Researcher: The target is an anti-sigma factor antagonist from Bacillota: MGKMEETGIFEIREDCLLVHMPEEVDHHTTKSIRRLADHYLLDNRVQQIVFDFADTMFMDSSGIGLLSGRNARIACFGGRTIVINANPRIRKLLQIAGLQDQVCIMDEI

The starting minibinder is: MSIEEKKRILEEAKRVIERGPPSPSDVEALKEAVGLVAALQGLPAEEAREGLERRLEELRGKRSEEQLEALLELLAESIEDVLEELEAEEAAQ

Computed backbone of the complex, before any changes:
Amino acid sequence: MGKMEETGIFEIREDCLLVHMPEEVDHHTTKSIRRLADHYLLDNRVQQIVFDFADTMFMDSSGIGLLSGRNARIACFGGRTIVINANPRIRKLLQIAGLQDQVCIMDEI
Amino acid sequence: MSIEEKKRILEEAKRVIERGPPSPSDVEALKEAVGLVAALQGLPAEEAREGLERRLEELRGKRSEEQLEALLELLAESIEDVLEELEAEEAAQ
Repeated sequence: MGKMEETGIFEIREDCLLVHMPEEVDHHTTKSIRRLADHYLLDNRVQQIVFDFADTMFMDSSGIGLLSGRNARIACFGGRTIVINANPRIRKLLQIAGLQDQVCIMDEI
Repeated sequence: MSIEEKKRILEEAKRVIERGPPSPSDVEALKEAVGLVAALQGLPAEEAREGLERRLEELRGKRSEEQLEALLELLAESIEDVLEELEAEEAAQ
């Protein structure tokens, strides 16, 4: 059982940070998500970041950058990035960006 | 706290990071900076300070130079993010 933060944007379960991505992942929405993720990377022993795209309809290059950047950082700490609930459009974007080979894409955890 | 004082705290932490592995007194400067970064981003400052201290102590004990460097780079990037906002705020005055 994980712990839900007040905002409802993320959840921490043991060493896993679960981030609930918004309906639109773009320049505007990724700023707060990046800051939140970095906060927990600095002050916790997070070994896995899970990006949950269940509610996500759209993602642009800002979202790709967020995933790529956070993956690079957690990999330095020996951790990994997981993507769940990505619809076919999101999966295609990840494939085009080359992230499919860098992150673990799953239907659920 | 004034914009100038905030910038001073953050710039000092950047200098600490650039000098290499932090001494015990350097850790206090880094904690002050990460707490300020968290506060400016609307996140819990005390949690950030305590977490960073624990993380630095853990990494020092394991002698993982690459992970320590990655942690300090992440902190430096977070510092740059808030410095950009402070500079924009200062310019708007």

Modeller: Every structure and outcome here is a computer prediction, with no laboratory measurement behind it.

Researcher: The first design is Gln41Glu/Glu58Asp/Gln67Met. In the binder, Gln41 rests against target Arg35, Gln67 against target Phe77, and Glu58 has no lasting contact. Does this improve binding, or is it a liability?

Modeller: It's a predicted liability, so the starting design remains the current lead. Glu41 forms a salt bridge with target Arg35, while Met67 shifts from target Phe77 to Cys76. These contacts don't clearly explain the decline.

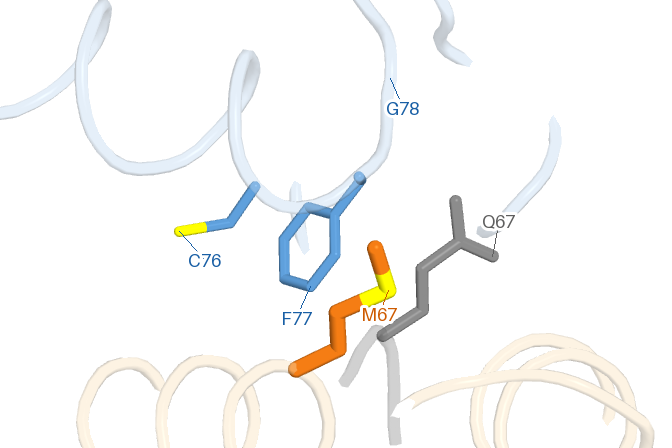
Gln67Met is shown near target Cys76, Phe77 and Gly78, with the old side chain gray, the new one orange and target residues blue. Dashes in these pictures mark polar contacts in a single prediction; the discussion ignores those that don't recur across predictions.

Researcher: Binder Leu59, in helix 3, has no regular partner on the target. Should Leu59Phe be avoided?

Modeller: No, it boosts predicted binding and becomes the current lead. Phe59 meets target Phe77, as binder Leu74 now does too. The larger ring probably reaches an aromatic surface that leucine cannot.

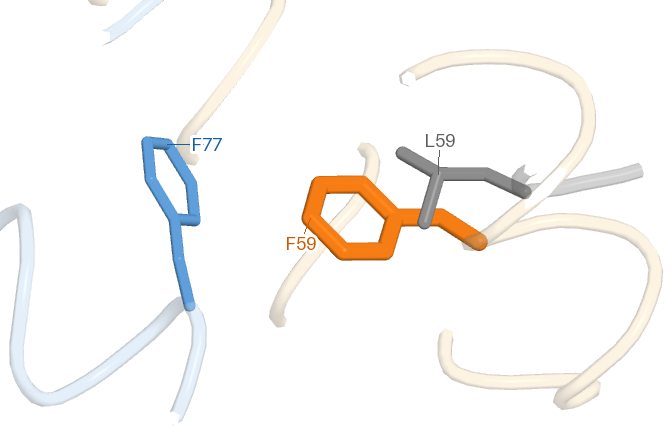
Leu59Phe is shown beside target Phe77.

Researcher: Binder Val34, in helix 2, only grazes target Leu42. How does Val34Lys affect the bound state?

Modeller: The modelled bound state is stabilised, and the replacement is kept. Lys34 lies against target Leu42 and hydrogen-bonds to target His39. Its longer reach may matter more than its charge.

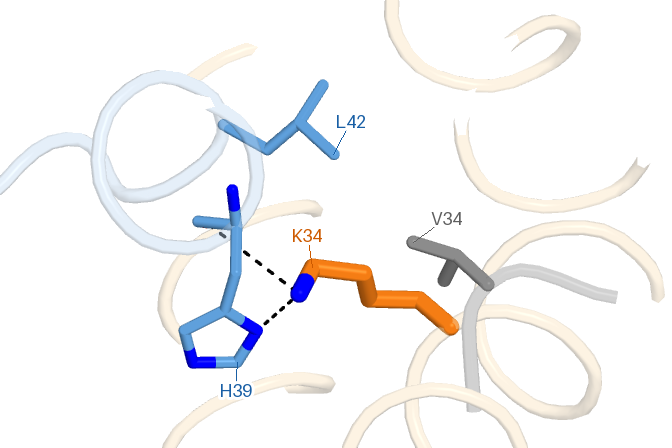
Val34Lys is shown with target His39 and Leu42.

Researcher: Next is Gly51Gln/Lys62Trp/Gln67Leu. Binder Gly51 shares a backbone hydrogen bond with target Asn44, Gln67 bonds to the backbone of target Cys76, and loop residue Lys62 has no stable contact. Does this help or hurt?

Modeller: It hurts predicted binding badly and is dropped. No reliable complex emerges, so there are no new contacts to read. Leucine cannot make glutamine's side-chain hydrogen bond, and enlarging Gly51 might obstruct a close backbone approach, but neither effect is isolated.

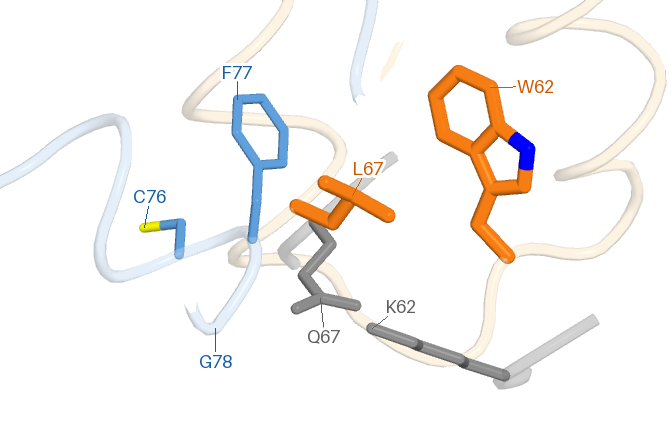
Gln67Leu and Lys62Trp are shown with target Cys76, Phe77 and Gly78.

Researcher: Should Leu40His/Gln41Asp/Ser78Val be avoided? Binder Leu40 has no consistent contact, Gln41 brushes target Arg35 and His39, and Ser78 brushes target Asp38 and Leu42.

Modeller: No, computed binding rises, making this the current lead. Asp41 forms a salt bridge with target Arg35 and a hydrogen bond with target His39, while His40 and Val78 make only light contact. A short acid plausibly suits that basic patch, though the gain belongs to the three together.

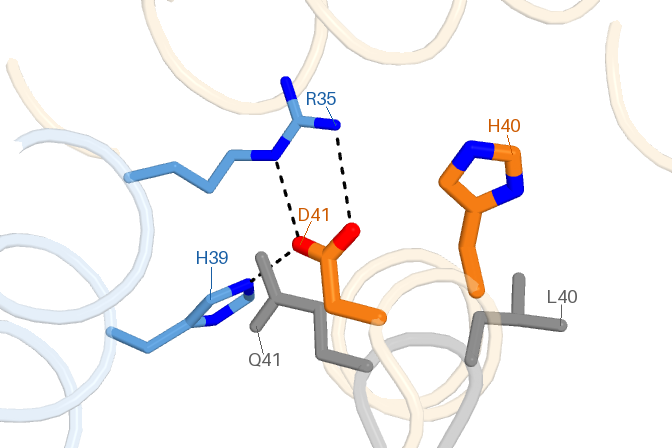
Gln41Asp and Leu40His are shown with target Arg35 and His39.

Researcher: In Asp26Glu/Leu56Ile/Glu85Asp, only binder Glu85 starts with a regular contact, a salt bridge to target Arg35. Is this an improvement or a liability?

Modeller: Neither; it's predicted to be neutral, and the current lead stays. Asp85 keeps the bridge, and the other two still don't engage the target, which fits such conservative replacements.

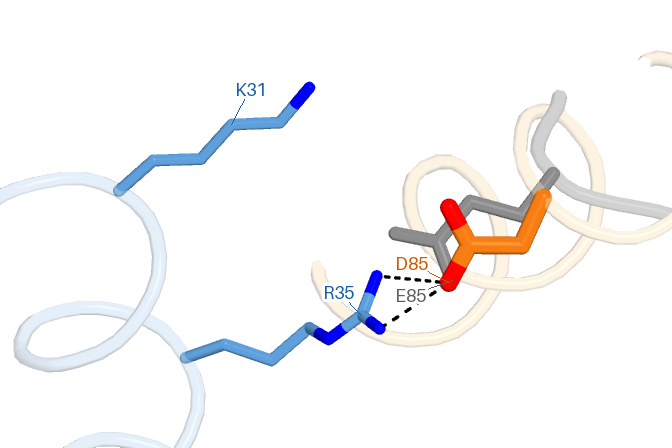
Glu85Asp is shown with target Lys31 and Arg35.

Researcher: Binder Leu75, in helix 4, sits against target Leu42. Should Leu75Asp be avoided?

Modeller: Yes, predicted binding drops sharply, and it is discarded. The binder no longer has a dependable placement. The likely cause is that a charged group needing water replaces a hydrophobic contact, perhaps also unsettling the binder's own core.

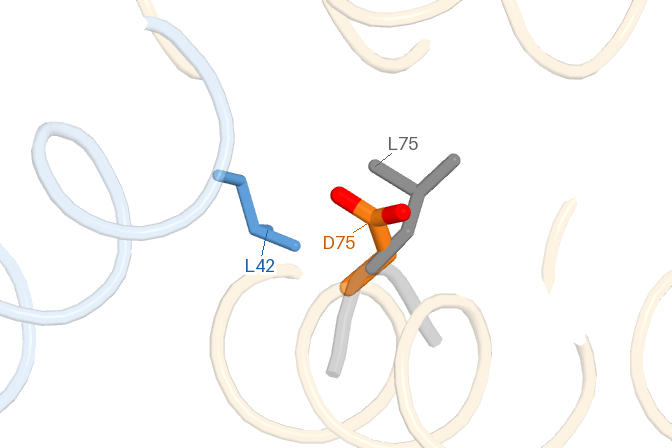
Leu75Asp is shown beside target Leu42.

Researcher: How would you characterise the impact of Asp26Glu/Glu58Ser/Glu85Asp? Binder Glu58 now leans on target Arg45, Glu85 pairs with target Arg35, and Asp26 has no partner.

Modeller: The computed bound state is stabilised, and all three carry forward. Ser58 skims target Asn44 and Asp85 keeps its bridge. Binder Glu47 gains a salt bridge to target Arg45, Gly51 a backbone bond to target Asn44, and Leu52 contact with target Leu42. The other two replacements were neutral alongside Leu56Ile, so the smaller Ser58 may let helix 3 settle, but it is never tried alone.

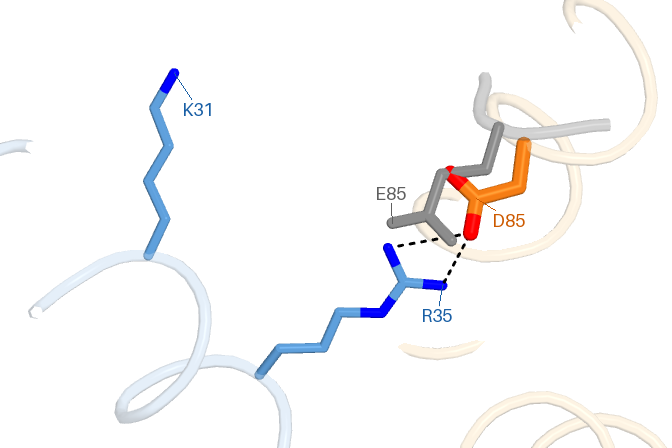
Glu85Asp is shown near target Lys31 and Arg35.

Researcher: Now Arg54Ala/Gln67Glu/Leu74Val. Binder Arg54 touches target Asn44, Gln67 bonds to the backbone of target Cys76, and Leu74 nestles among target Asp38, Leu41, Leu42, Arg73 and Phe77. What happens to the bound state?

Modeller: It is strongly destabilised in the prediction, so the current lead stands. Ala54 still touches target Asn44, but Glu67 loses the hydrogen bond and Val74 no longer reaches target Leu41 or Phe77. An underfilled hydrophobic patch and a missing hydrogen-bond donor could both contribute.

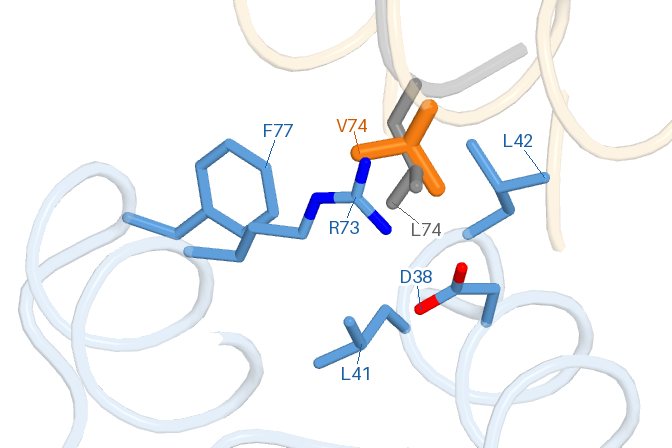
Leu74Val is shown with target Asp38, Leu41, Leu42, Arg73 and Phe77.

Researcher: Does Pro44Gln/Glu47Arg/Arg54Leu improve binding or weaken it? Binder Pro44 has no lasting contact, Glu47 pairs with target Arg45, and Arg54 touches target Asn44.

Modeller: Neither; expected binding is about the same, and the design isn't adopted. Arg47 lies against target Arg45 despite their like charges, and Leu54 keeps the contact with target Asn44. The charges at these two binder positions appear dispensable.

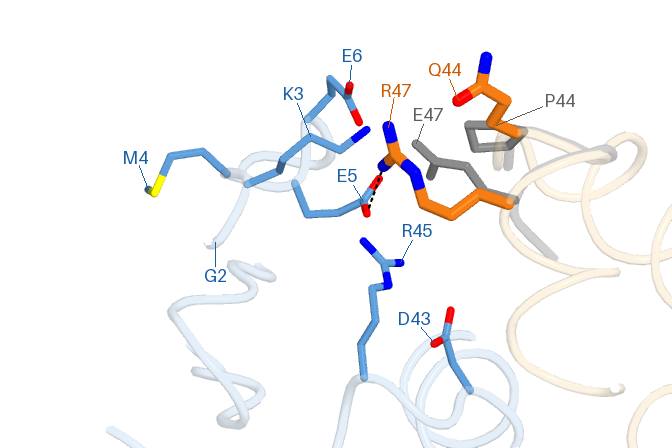
Glu47Arg and Pro44Gln are shown with target Gly2 through Glu6, Asp43 and Arg45.

Researcher: Should Asp41Gly/Arg55Thr/Asp85Gly be avoided? Binder Asp41 and Asp85 pair with target Arg35, and Asp41 also bonds to target His39. Binder Arg55 hydrogen-bonds to the backbone of target Leu41, Asp43 and Val46.

Modeller: Yes, modelled binding falls steeply, and none is kept. Both salt bridges vanish, and of those backbone bonds Thr55 retains only the one to target Asp43. Glycines may also loosen the helices, so the blame can't be assigned to one replacement.

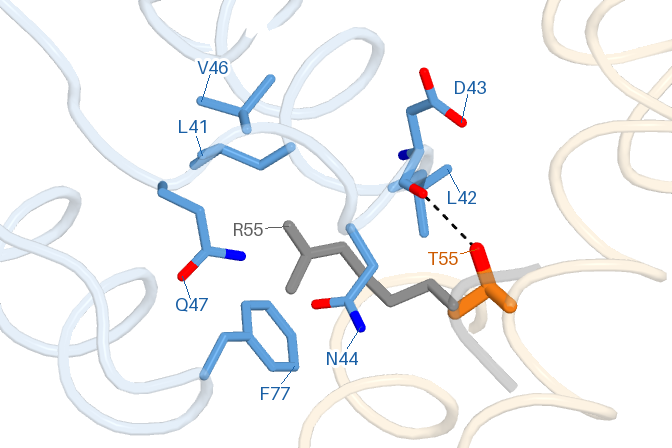
Arg55Thr is shown with target Leu41 through Asn44, Val46, Gln47 and Phe77.

Researcher: What does Ala70Val/Glu73Gln/Asp85Gly do to the bound state? In binder helix 4, Ala70 grazes target Cys76 and Phe77, Glu73 has no regular contact, and Asp85 pairs with target Arg35.

Modeller: The predicted complex is greatly destabilised, and the current lead is unchanged. Val70 presses on target Cys76 and Phe77, but Gly85 loses the bridge, and binder Val37 and Asp41 let go of target His39. Extra bulk at one end of the helix and a lost anchor at the other might tilt the binder.

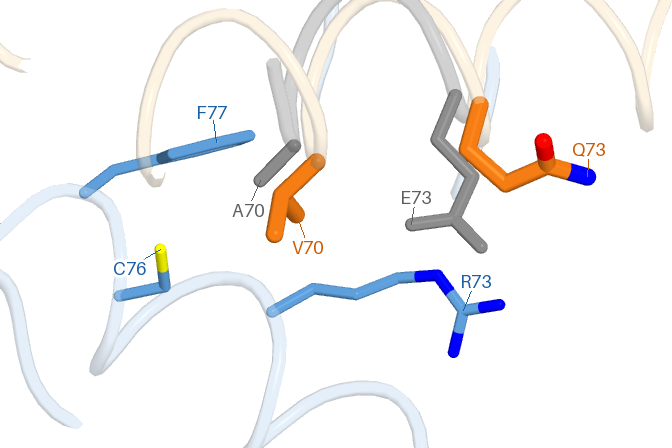
Ala70Val and Glu73Gln are shown with target Arg73, Cys76 and Phe77.

Researcher: Is Val37Asp/Leu43Phe/Glu73Met a gain or a liability? Binder Val37 touches target His39, loop residue Leu43 lies among target Leu36, His39 and Tyr40, and Glu73 has no partner.

Modeller: It's a large predicted liability and is set aside. The bound arrangement is too uncertain to interpret. Burying a charge at binder position 37 or crowding position 43 are possible causes.

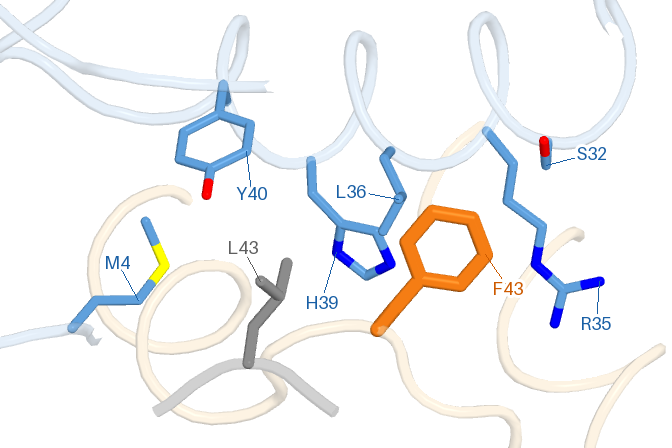
Leu43Phe is laid onto the current lead's pose, with target Met4, Ser32, Arg35, Leu36, His39 and Tyr40.

Researcher: Should Lys34Leu/Leu43Met/Arg55Thr be avoided? Binder Lys34 rests on target Leu42, Leu43 on target Leu36, His39 and Tyr40, and Arg55 bonds to the target backbone at Leu41, Asp43 and Val46.

Modeller: Yes, computed binding drops, so the current lead holds. Met43 keeps the same partners, Leu34 only skims target Leu42, and Thr55 bonds instead to the backbone of target Leu42 and Asn44. Binder Glu47, Gly51 and Leu52 lose contacts, suggesting that helix 3 shifts around the shorter threonine, though that replacement isn't isolated.

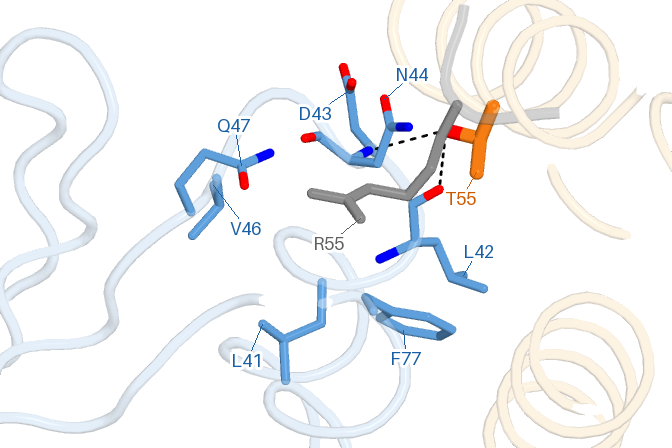
Arg55Thr is shown near target Leu41 through Asn44, Val46, Gln47 and Phe77.

Researcher: How would you characterise Lys34Glu/Leu75Gln/Glu77Phe? Binder Lys34 and Leu75 both touch target Leu42, while Glu77 pairs with target Arg73 and sits near target Asp38.

Modeller: The modelled bound state is severely destabilised, and the design is dropped. Glu34 loses hold of target Leu42, Gln75 scarcely reaches it, and Phe77 touches target Arg73 without a salt bridge. As with Leu75Asp, poorer hydrophobic cover for target Leu42 is a likely contributor.

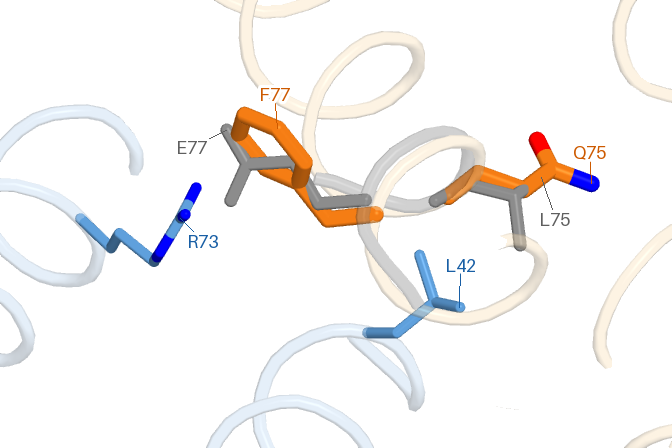
Glu77Phe and Leu75Gln are shown with target Leu42 and Arg73.

Researcher: Does Ser23Thr/Ser25Glu/Lys34Ile improve binding, or is it a liability? Neither binder serine engages the target, and Lys34 rests on target Leu42.

Modeller: Neither; the prediction is neutral, and it isn't adopted. Ile34 touches target His39 and Leu42, while binder Val37 and Asp41 lose contact with that histidine. These changes may offset each other, and a positive charge at binder position 34 seems unnecessary.

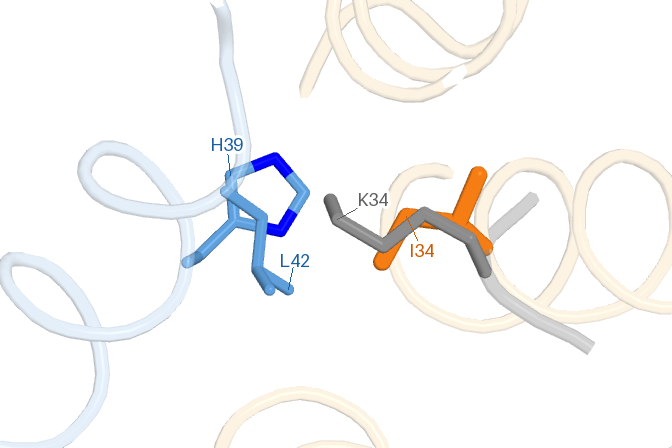
Lys34Ile is shown with target His39 and Leu42.

Researcher: Which design is best overall?

Modeller: The one carrying Asp26Glu/Val34Lys/Leu40His/Gln41Asp/Glu58Ser/Leu59Phe/Ser78Val/Glu85Asp. It is predicted to bind far better than the start, with a confidently modelled interface: MSIEEKKRILEEAKRVIERGPPSPSEVEALKEAKGLVAAHDGLPAEEAREGLERRLESFRGKRSEEQLEALLELLAEVIEDVLEDLEAEEAAQ

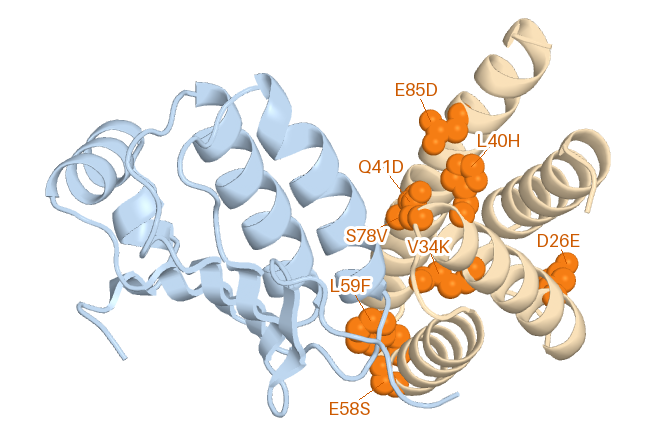
The whole final complex is shown with the target pale blue, the binder pale orange and side chains that differ from the start as orange spheres.

Researcher: What does this target want from a binder?

Modeller: The predictions favour hydrophobic cover over target Leu42 and Phe77, supplied by binder Leu52, Leu71, Leu74, Leu75, Val78 and the aromatic Phe59. Lysine or isoleucine serves at binder position 34, and binder Val37 and Leu43 extend the cover to target His39.

Around that centre, they favour acids at binder positions 41, 77, 81 and 85, facing target Arg34, Arg35 and Arg73. They also favour hydrogen bonds to the target backbone from the binder's long Arg55, small Gly51 and amide-bearing Gln67. Binder positions 47 and 54 look more tolerant.

The clearest thing to avoid is an acid in place of binder Leu75. On the weaker evidence of combined replacements, the predictions also disfavour shortening binder Leu74 or Arg55, removing the amide of Gln67, or swapping the acids facing target Arg35 for glycine.